Side-chain recognition between an antibody Fv and a bacterial flavin reductase family protein

The starting design is an antibody Fv, a pair of heavy and light variable domains, set against a bacterial protein of the flavin reductase family. Nothing here is measured in a laboratory: the structures are predictions, and each outcome is a model's assessment of the interface.

Target sequence, possibly one domain of the protein: YRDVLGNYPTGVVVITAIDTGGNPAGMAVGSFTSVSLDPPLVAFLPDKSSTSFPKIRTANGFCVNVLAADQEDVCRGFAMRGGDKFAGVEWKPTLSGAPRLEGVSAWIDCEFESITEAGDHYIVLGRVLELDAPGPDVP

Starting Fv: VH: EVQLQQPGPVLVKPGPSVKISCKASGFTFTSYAFHWVKQSHGKSLEWIGLVYSSGSLTYYNQQFKGKATLTVDTSSSTAYMDLNSLTSEDSAVYYCTRPPGVDTGEGVWGTGTTVTVSS VL: QIVLTQSPALMAASPGEKVTITCSVSSSKSFNYVHWYQQKSETSPKPWIYGTSNLASGVPVRFSGSGSGTSYSLTISSMEAEDAATYYCQQFSNFQATFGGGTKLEIK

Computed backbone of the complex, before any changes:
Amino acid sequence: YRDVLGNYPTGVVVITAIDTGGNPAGMAVGSFTSVSLDPPLVAFLPDKSSTSFPKIRTANGFCVNVLAADQEDVCRGFAMRGGDKFAGVEWKPTLSGAPRLEGVSAWIDCEFESITEAGDHYIVLGRVLELDAPGPDVP
Amino acid sequence: EVQLQQPGPVLVKPGPSVKISCKASGFTFTSYAFHWVKQSHGKSLEWIGLVYSSGSLTYYNQQFKGKATLTVDTSSSTAYMDLNSLTSEDSAVYYCTRPPGVDTGEGVWGTGTTVTVSS
Amino acid sequence: QIVLTQSPALMAASPGEKVTITCSVSSSKSFNYVHWYQQKSETSPKPWIYGTSNLASGVPVRFSGSGSGTSYSLTISSMEAEDAATYYCQQFSNFQATFGGGTKLEIK
């Protein structure tokens, strides 16, 4: 848990999920943070005006994708309103079924712990199911 | 207008294969999963499988593994289903669908393709 | 493997009667969304209710959908002759979709 979060760039990740019909959904968020080590919890704060979060909240779970330095175009694609977010994007499902994007520097697979309203945003808590980061190069 | 266009009826002999197209229009093709459904005359709907527009991810009903192969061509916005080793049991109407969801709303059904396997 | 069991398989209703068709999900998990389709003889299925409770375009308001967990229903508040059809439920989970066996609804 701590090792994976230590590898995340502060504030910007891509949240991915599979909706009720099996369609992939994703959004870039700048509001990602760790919340708890025990139980392992993370959070992000989607805007209520998001067109992507209504799809993501119907899912069984979500994946937090920490993009690699050479994936800026992928991040920009998920940050743009509309368009084809998954064009040219390869992925594999996680334990929750969420898209883990290929080539990411780290990922966190979550189930939803809670979704709470907070003014013009939601507070989404995720309970960590599985995660991976670049392996430590230490004995 | 959001559409999934399929070919009209086909008559084929037992043994060879048939490939059915599903041409999408009126929406962004690469953001969706595409499902295939079989309905034999007078019978229920059977889910065959799904393909993601990347073409790298496919999932099948176990009963159709080895029978159906699902692919996509993103440049033409077309999903395909190939049915091999045709028998009379494969005679049915085949639909492609874009499933319902928040962004897709009620979903979309293709026009359907009737396959008749006859000697 | 998730199984959807529709009940009843066949029923008839008089005009004005309330109709309830059920769809039971075999999974112990409670967070399924169920979709409903109407199919008349010799036609393709039409989206009818999606995401458990949302009416598809053009569906009369006498139709409603409800349910949670493993039990879902389609209700017609007052049967009309045009509602005679076969109704199918569908779910999607874990990259598998499943249809119910159908409920054939006839007008008396």

Binder residues carry the prefix H: for the heavy chain or L: for the light chain, and target residues have none. Numbering runs sequentially along each chain and follows no antibody scheme. Each mutant is made from the best design so far, called the parent, and compared with it.

The Fv sits over target residues I18 to P24, where a short loop at T20 and G21 links two stretches of strand. L:F92 lies along T20, G21 and G22, the backbones of H:P100 and H:A33 hydrogen bond to G21 and N23, and H:Y52 covers G22, P24 and W91. To one side, L:F95 meets I18, W91, P93 and G97. Elsewhere, H:V102 rests against the helical residues K55 and T58, and CDR-H1 reaches the loop bearing D84.

The mutant H:Y32W, in CDR-H1, leaves the modelled interface about the same. Tryptophan lies against N23 just as tyrosine does, and the neighbouring H:S31 picks up backbone-mediated hydrogen bonds with D84 and F86. The larger ring is accommodated but finds no new partner, and the parent is kept.

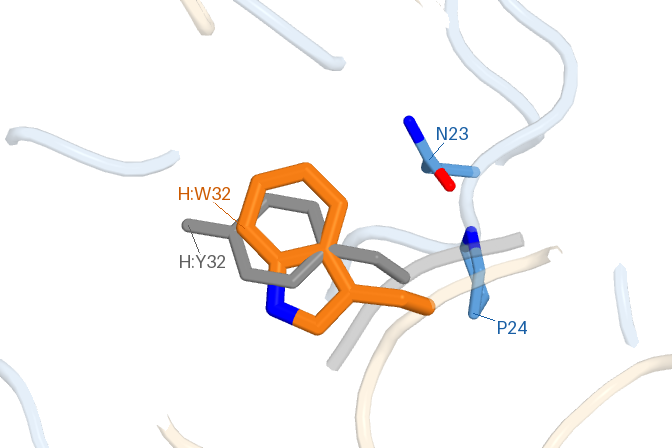
H:Y32W beside N23 and P24, with the old side chain in gray, the new one in orange and target residues in blue. Each close-up shows one of several predicted models, with close polar atoms joined by dashes; the text follows the consensus of the predictions, so the two can differ.

With L:F92D, in CDR-L3, the design is far less likely to bind, by the model. The parent's phenylalanine covers T20, G21 and G22, whereas the mutant cannot be placed on the target with any confidence, so its contacts cannot be read. Glycines leave their backbone open to a flat ring, and a short, charged carboxylate is probably a poor substitute on such a surface. The edit is dropped.

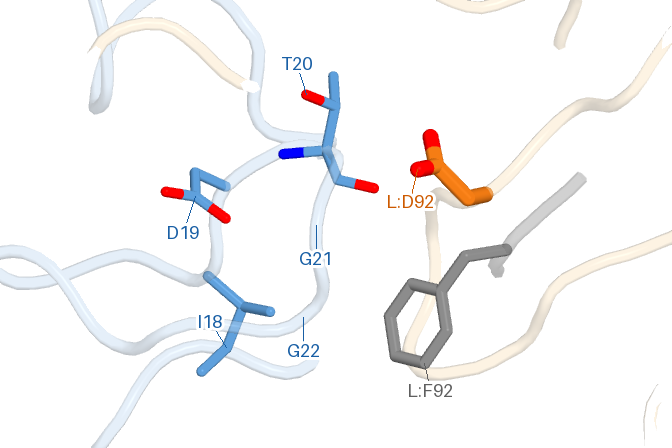
L:F92D with the target stretch from I18 to G22.

H:Y32D makes no appreciable difference to the modelled interface. Aspartate keeps the contact with N23, while H:S31 again gains hydrogen bonds with D84 and F86 and also leans against F86. Since tyrosine, tryptophan and aspartate fare alike, this contact seems to depend little on size or aromatic character. Tyrosine stays.

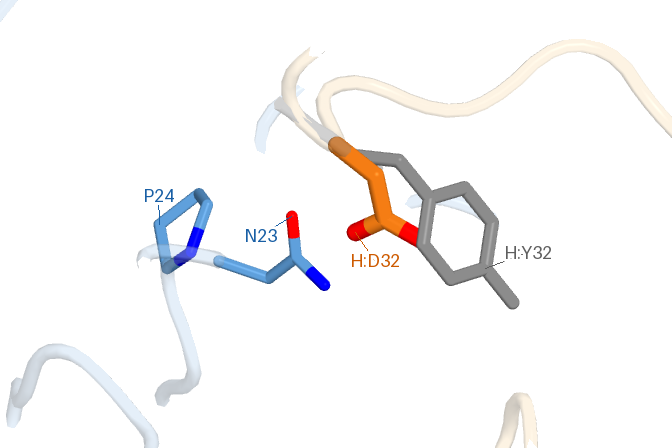
H:Y32D next to target residues N23 and P24.

The modelled interface deteriorates with H:Y52W, in CDR-H2. Tryptophan still covers G22, P24 and W91 and even reaches I18, but the hydrogen bond from tyrosine to the G22 backbone is gone. An indole cannot put a polar group where the phenol holds its hydroxyl, and the wider nonpolar contact apparently fails to compensate. The parent is retained.

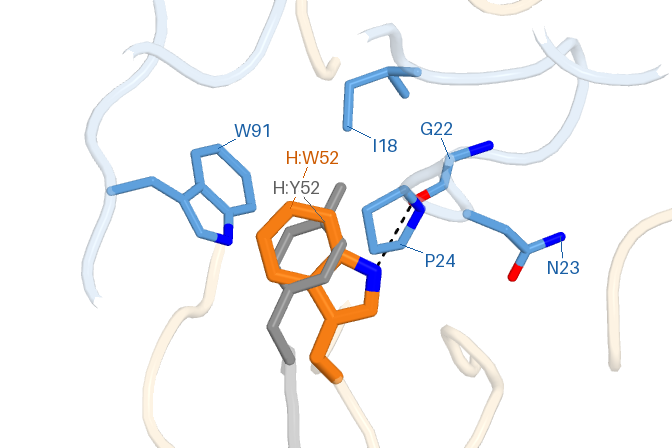
H:Y52W among I18, G22, N23, P24 and W91.

H:P100I, in CDR-H3, makes the design more likely to bind, by the model. Proline forms a backbone-to-backbone hydrogen bond with G21, while isoleucine only grazes T20 and G21, so the direct contacts do not explain the gain. Removing the proline ring frees a backbone NH and relaxes the local geometry, which may let the loop settle differently. This mutant becomes the parent.

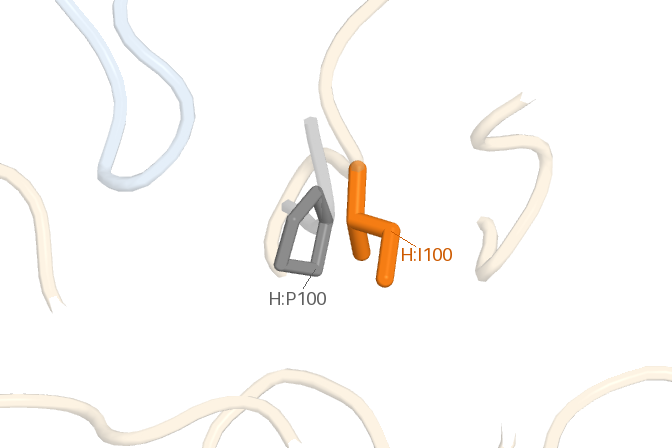
H:P100I, with no target residue near enough to be drawn.

With L:F95Y, in CDR-L3, the modelled interface improves. The ring keeps its contacts with I18, P93 and G97, and the added hydroxyl hydrogen bonds to the G97 backbone. The likely advantage is that tyrosine supplies a polar link without giving up any of the nonpolar fit. The edit is carried forward alongside H:P100I.

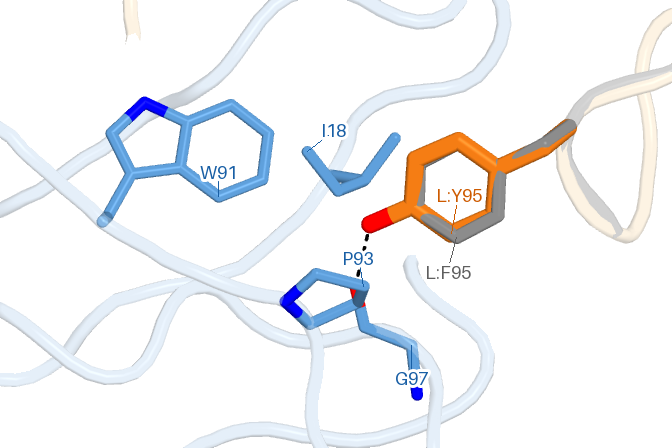
L:F95Y with I18, W91, P93 and G97 of the target.

The CDR-H2 mutant H:S53H is about as likely to bind as its parent, by the model. Serine has no consistent contact with the target, whereas the longer histidine hydrogen bonds to the backbone at F86 and V89. Such bonds to a loop may do little more than replace bonds to water, and the edit is not adopted.

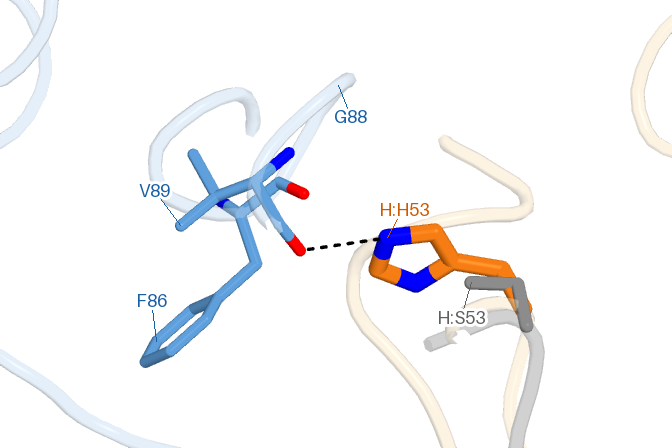
H:S53H near the target's F86, G88 and V89.

At the next position, H:S54R causes the modelled interface to deteriorate. In the parent, serine hydrogen bonds to E90 and to the W91 backbone while sitting against W91. Arginine trades these for a salt bridge with E90. The charges are complementary, but a long, flexible side chain seems unable to reproduce the close fit of a small hydroxyl. Serine is kept.

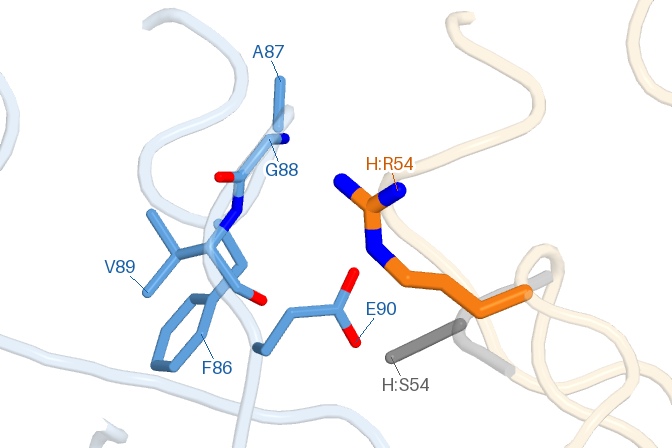
H:S54R with target residues F86 to E90, the old binder being overlaid on the new pose.

H:D103T, in CDR-H3, has no clear effect on the modelled interface. Aspartate lies against K55 and forms a salt bridge with it, but also sits near the like charge of D19. Threonine removes both the attraction and the repulsion and rests against P54 and K55, while L:H35 gains a hydrogen bond to T20. These changes may roughly cancel, and the parent stands.

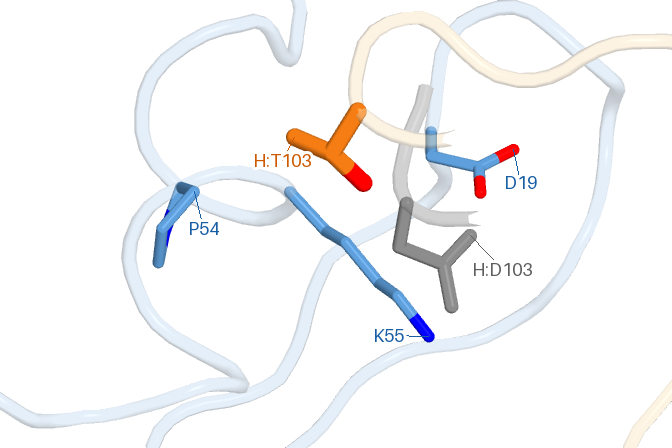
H:D103T alongside D19, P54 and K55.

The modelled interface deteriorates sharply with L:F92V. Valine only brushes the T20, G21 and G22 surface that phenylalanine covers, and H:V102 loses its contact with T58. A new hydrogen bond from L:S93 to N60 does not make up for this. Taken with the aspartate mutant, the result suggests that being nonpolar is not enough here and that the reach and flat face of the ring matter. Phenylalanine remains.

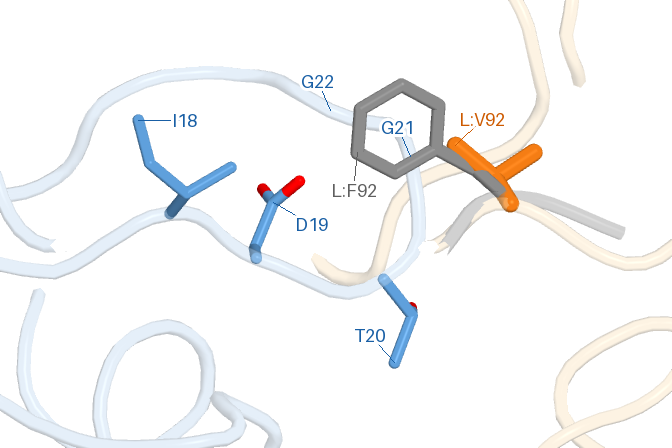
L:F92V facing I18, D19, T20, G21 and G22.

By the model, H:L57D in CDR-H2 leaves the design neither more nor less likely to bind. Leucine rests on W91 and P93, while aspartate gives up both and makes only a glancing contact with K92. That a charge can replace this nonpolar contact without evident cost suggests a position at the rim, open to water. The edit is not taken up.

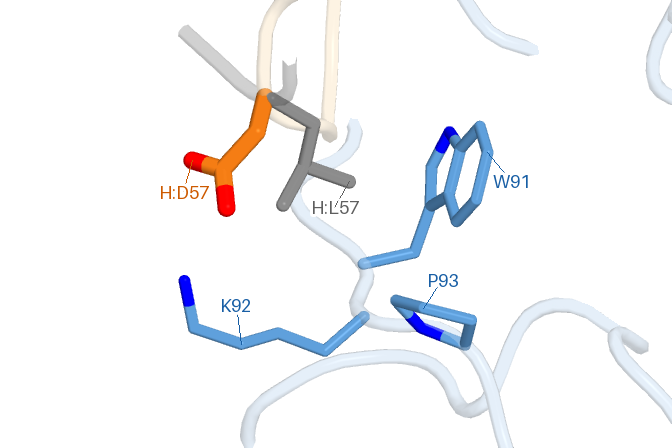
H:L57D by the target's W91, K92 and P93.

H:Y52Q makes the design much less likely to bind, by the model. Glutamine preserves both the hydrogen bond to the G22 backbone and the contact with W91, although L:H35 loses its bond to the T20 backbone. The local contacts alone hardly account for so large a fall. One reading is that the site needs a rigid ring and a well-placed polar tip together: tryptophan offers the ring, glutamine the bond, and tyrosine both. The parent is unchanged.

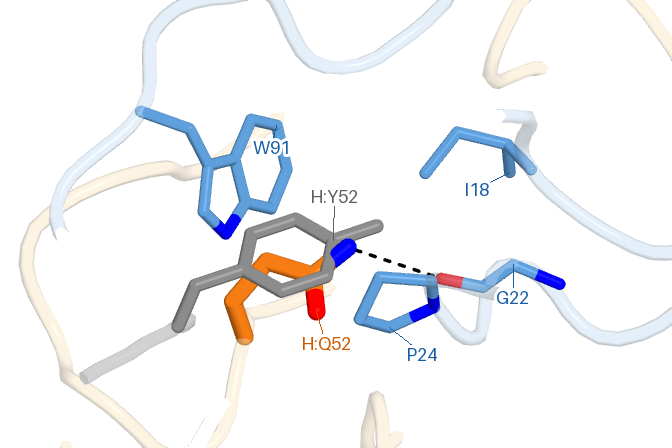
H:Y52Q with I18, G22, P24 and W91.

With L:N94Y, in CDR-L3, the modelled interface holds steady. Asparagine just reaches N60, and tyrosine makes fuller contact with it and extends to S96. Extra coverage of this polar surface appears to be worth little, so asparagine stays.

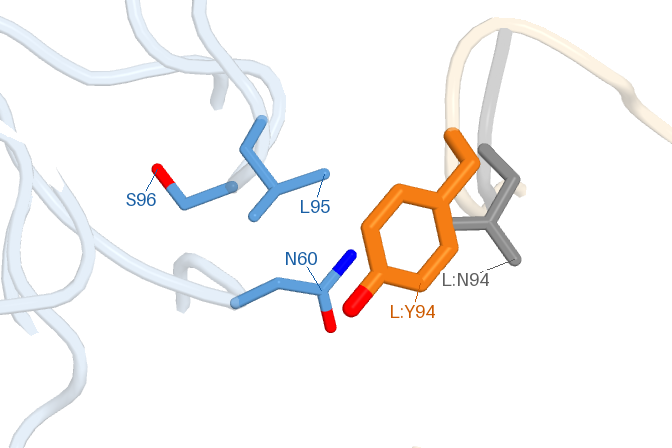
L:N94Y near target residues N60, L95 and S96.

The CDR-H1 edit H:S31N is likewise neutral for the modelled interface. In the current parent, serine only skims N23, P24 and F86, whereas asparagine hydrogen bonds to the backbone of G83, K85 and F86. As with H:S53H, new polar links to this loop region bring no net gain, perhaps because water satisfies it equally well. The edit is set aside.

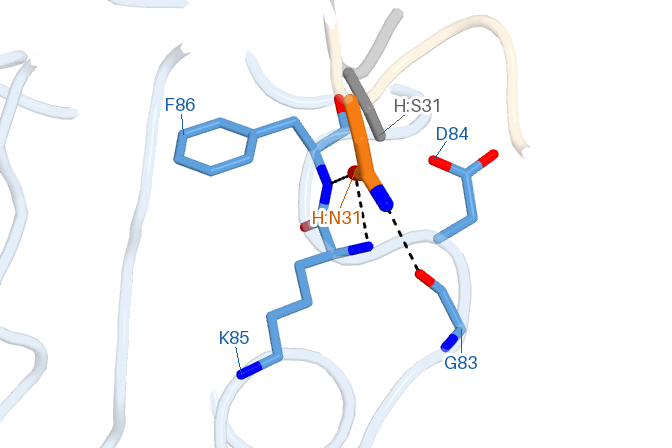
H:S31N and the target segment from G83 to F86.

L:Y95T brings a large deterioration in the modelled interface. Threonine loses the contacts with I18 and P93 and the hydrogen bond to G97, which it now scarcely reaches. H:Y52 gains contact with I18 and H:Y59 with P93, without rescuing the design. Comparing the residues seen at this position suggests that the ring does most of the work and that a hydroxyl helps only when held far enough out. Tyrosine is retained.

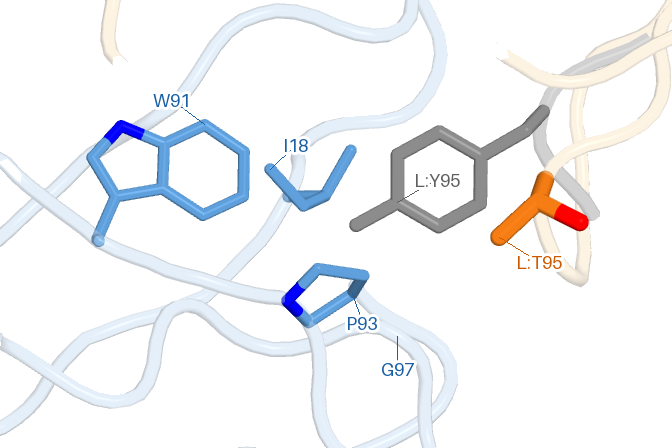
L:Y95T opposite I18, W91, P93 and G97.

With H:P99G, in CDR-H3, the design is more likely to bind, by the model. Proline rests against G21, whereas glycine forms a backbone hydrogen bond with N23. Glycine has the NH that proline lacks and can adopt a wider range of backbone angles, either of which could help the loop meet N23. The edit is kept, though its effect is known only with isoleucine beside it.

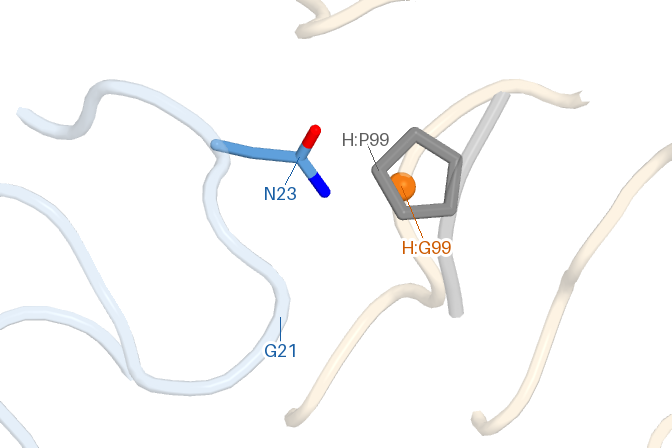
H:P99G with the target's G21 and N23.

The best design overall is H:P99G/H:P100I/L:F95Y. It is far more likely to bind than the start, by the model, and its interface is predicted with confidence.

Final Fv: VH: EVQLQQPGPVLVKPGPSVKISCKASGFTFTSYAFHWVKQSHGKSLEWIGLVYSSGSLTYYNQQFKGKATLTVDTSSSTAYMDLNSLTSEDSAVYYCTRGIGVDTGEGVWGTGTTVTVSS VL: QIVLTQSPALMAASPGEKVTITCSVSSSKSFNYVHWYQQKSETSPKPWIYGTSNLASGVPVRFSGSGSGTSYSLTISSMEAEDAATYYCQQFSNYQATFGGGTKLEIK

In this complex the backbones of H:G99 and H:I100 join that of H:A33 in hydrogen bonding to N23, a contact that H:I100 does not show when first introduced. L:F92 spans I18 and T20 to G22, H:Y52 keeps its bond to G22, and L:Y95 lies against I18, W91, P93 and G97.

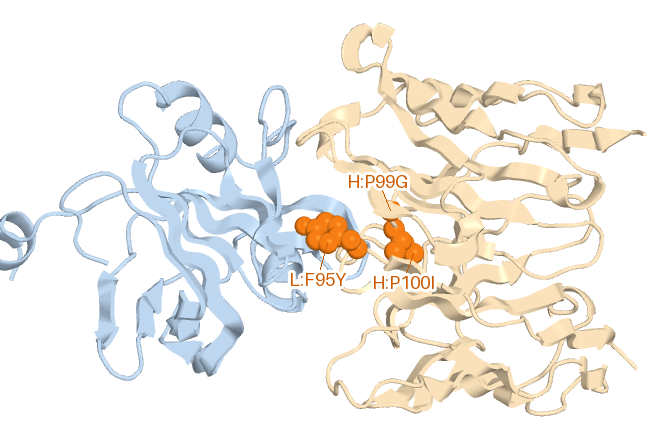
The whole final complex, with the target in pale blue, the binder in pale orange and side chains that differ from the start as orange spheres.

Against this target, the predictions favor an interface carried by aromatic residues around I18 to P24 and the adjoining W91, P93 and G97 surface. They favor phenylalanine at L:92 to cover the glycine-rich turn, and tyrosine at H:52 and L:95, where a ring covers nonpolar surface while a hydroxyl reaches the backbone of G22 or G97. In CDR-H3 they favor glycine at H:99 and isoleucine at H:100 over the prolines, with the main chain bonded to N23, and at H:54 a small serine over arginine. H:31, H:32, H:53, H:57, H:103 and L:94 tolerate the substitutions tried but gain nothing from them. The changes to avoid, by the model, are shrinking any of the key aromatics, enlarging H:52 at the cost of its hydrogen bond, and giving up a close fit for a salt bridge.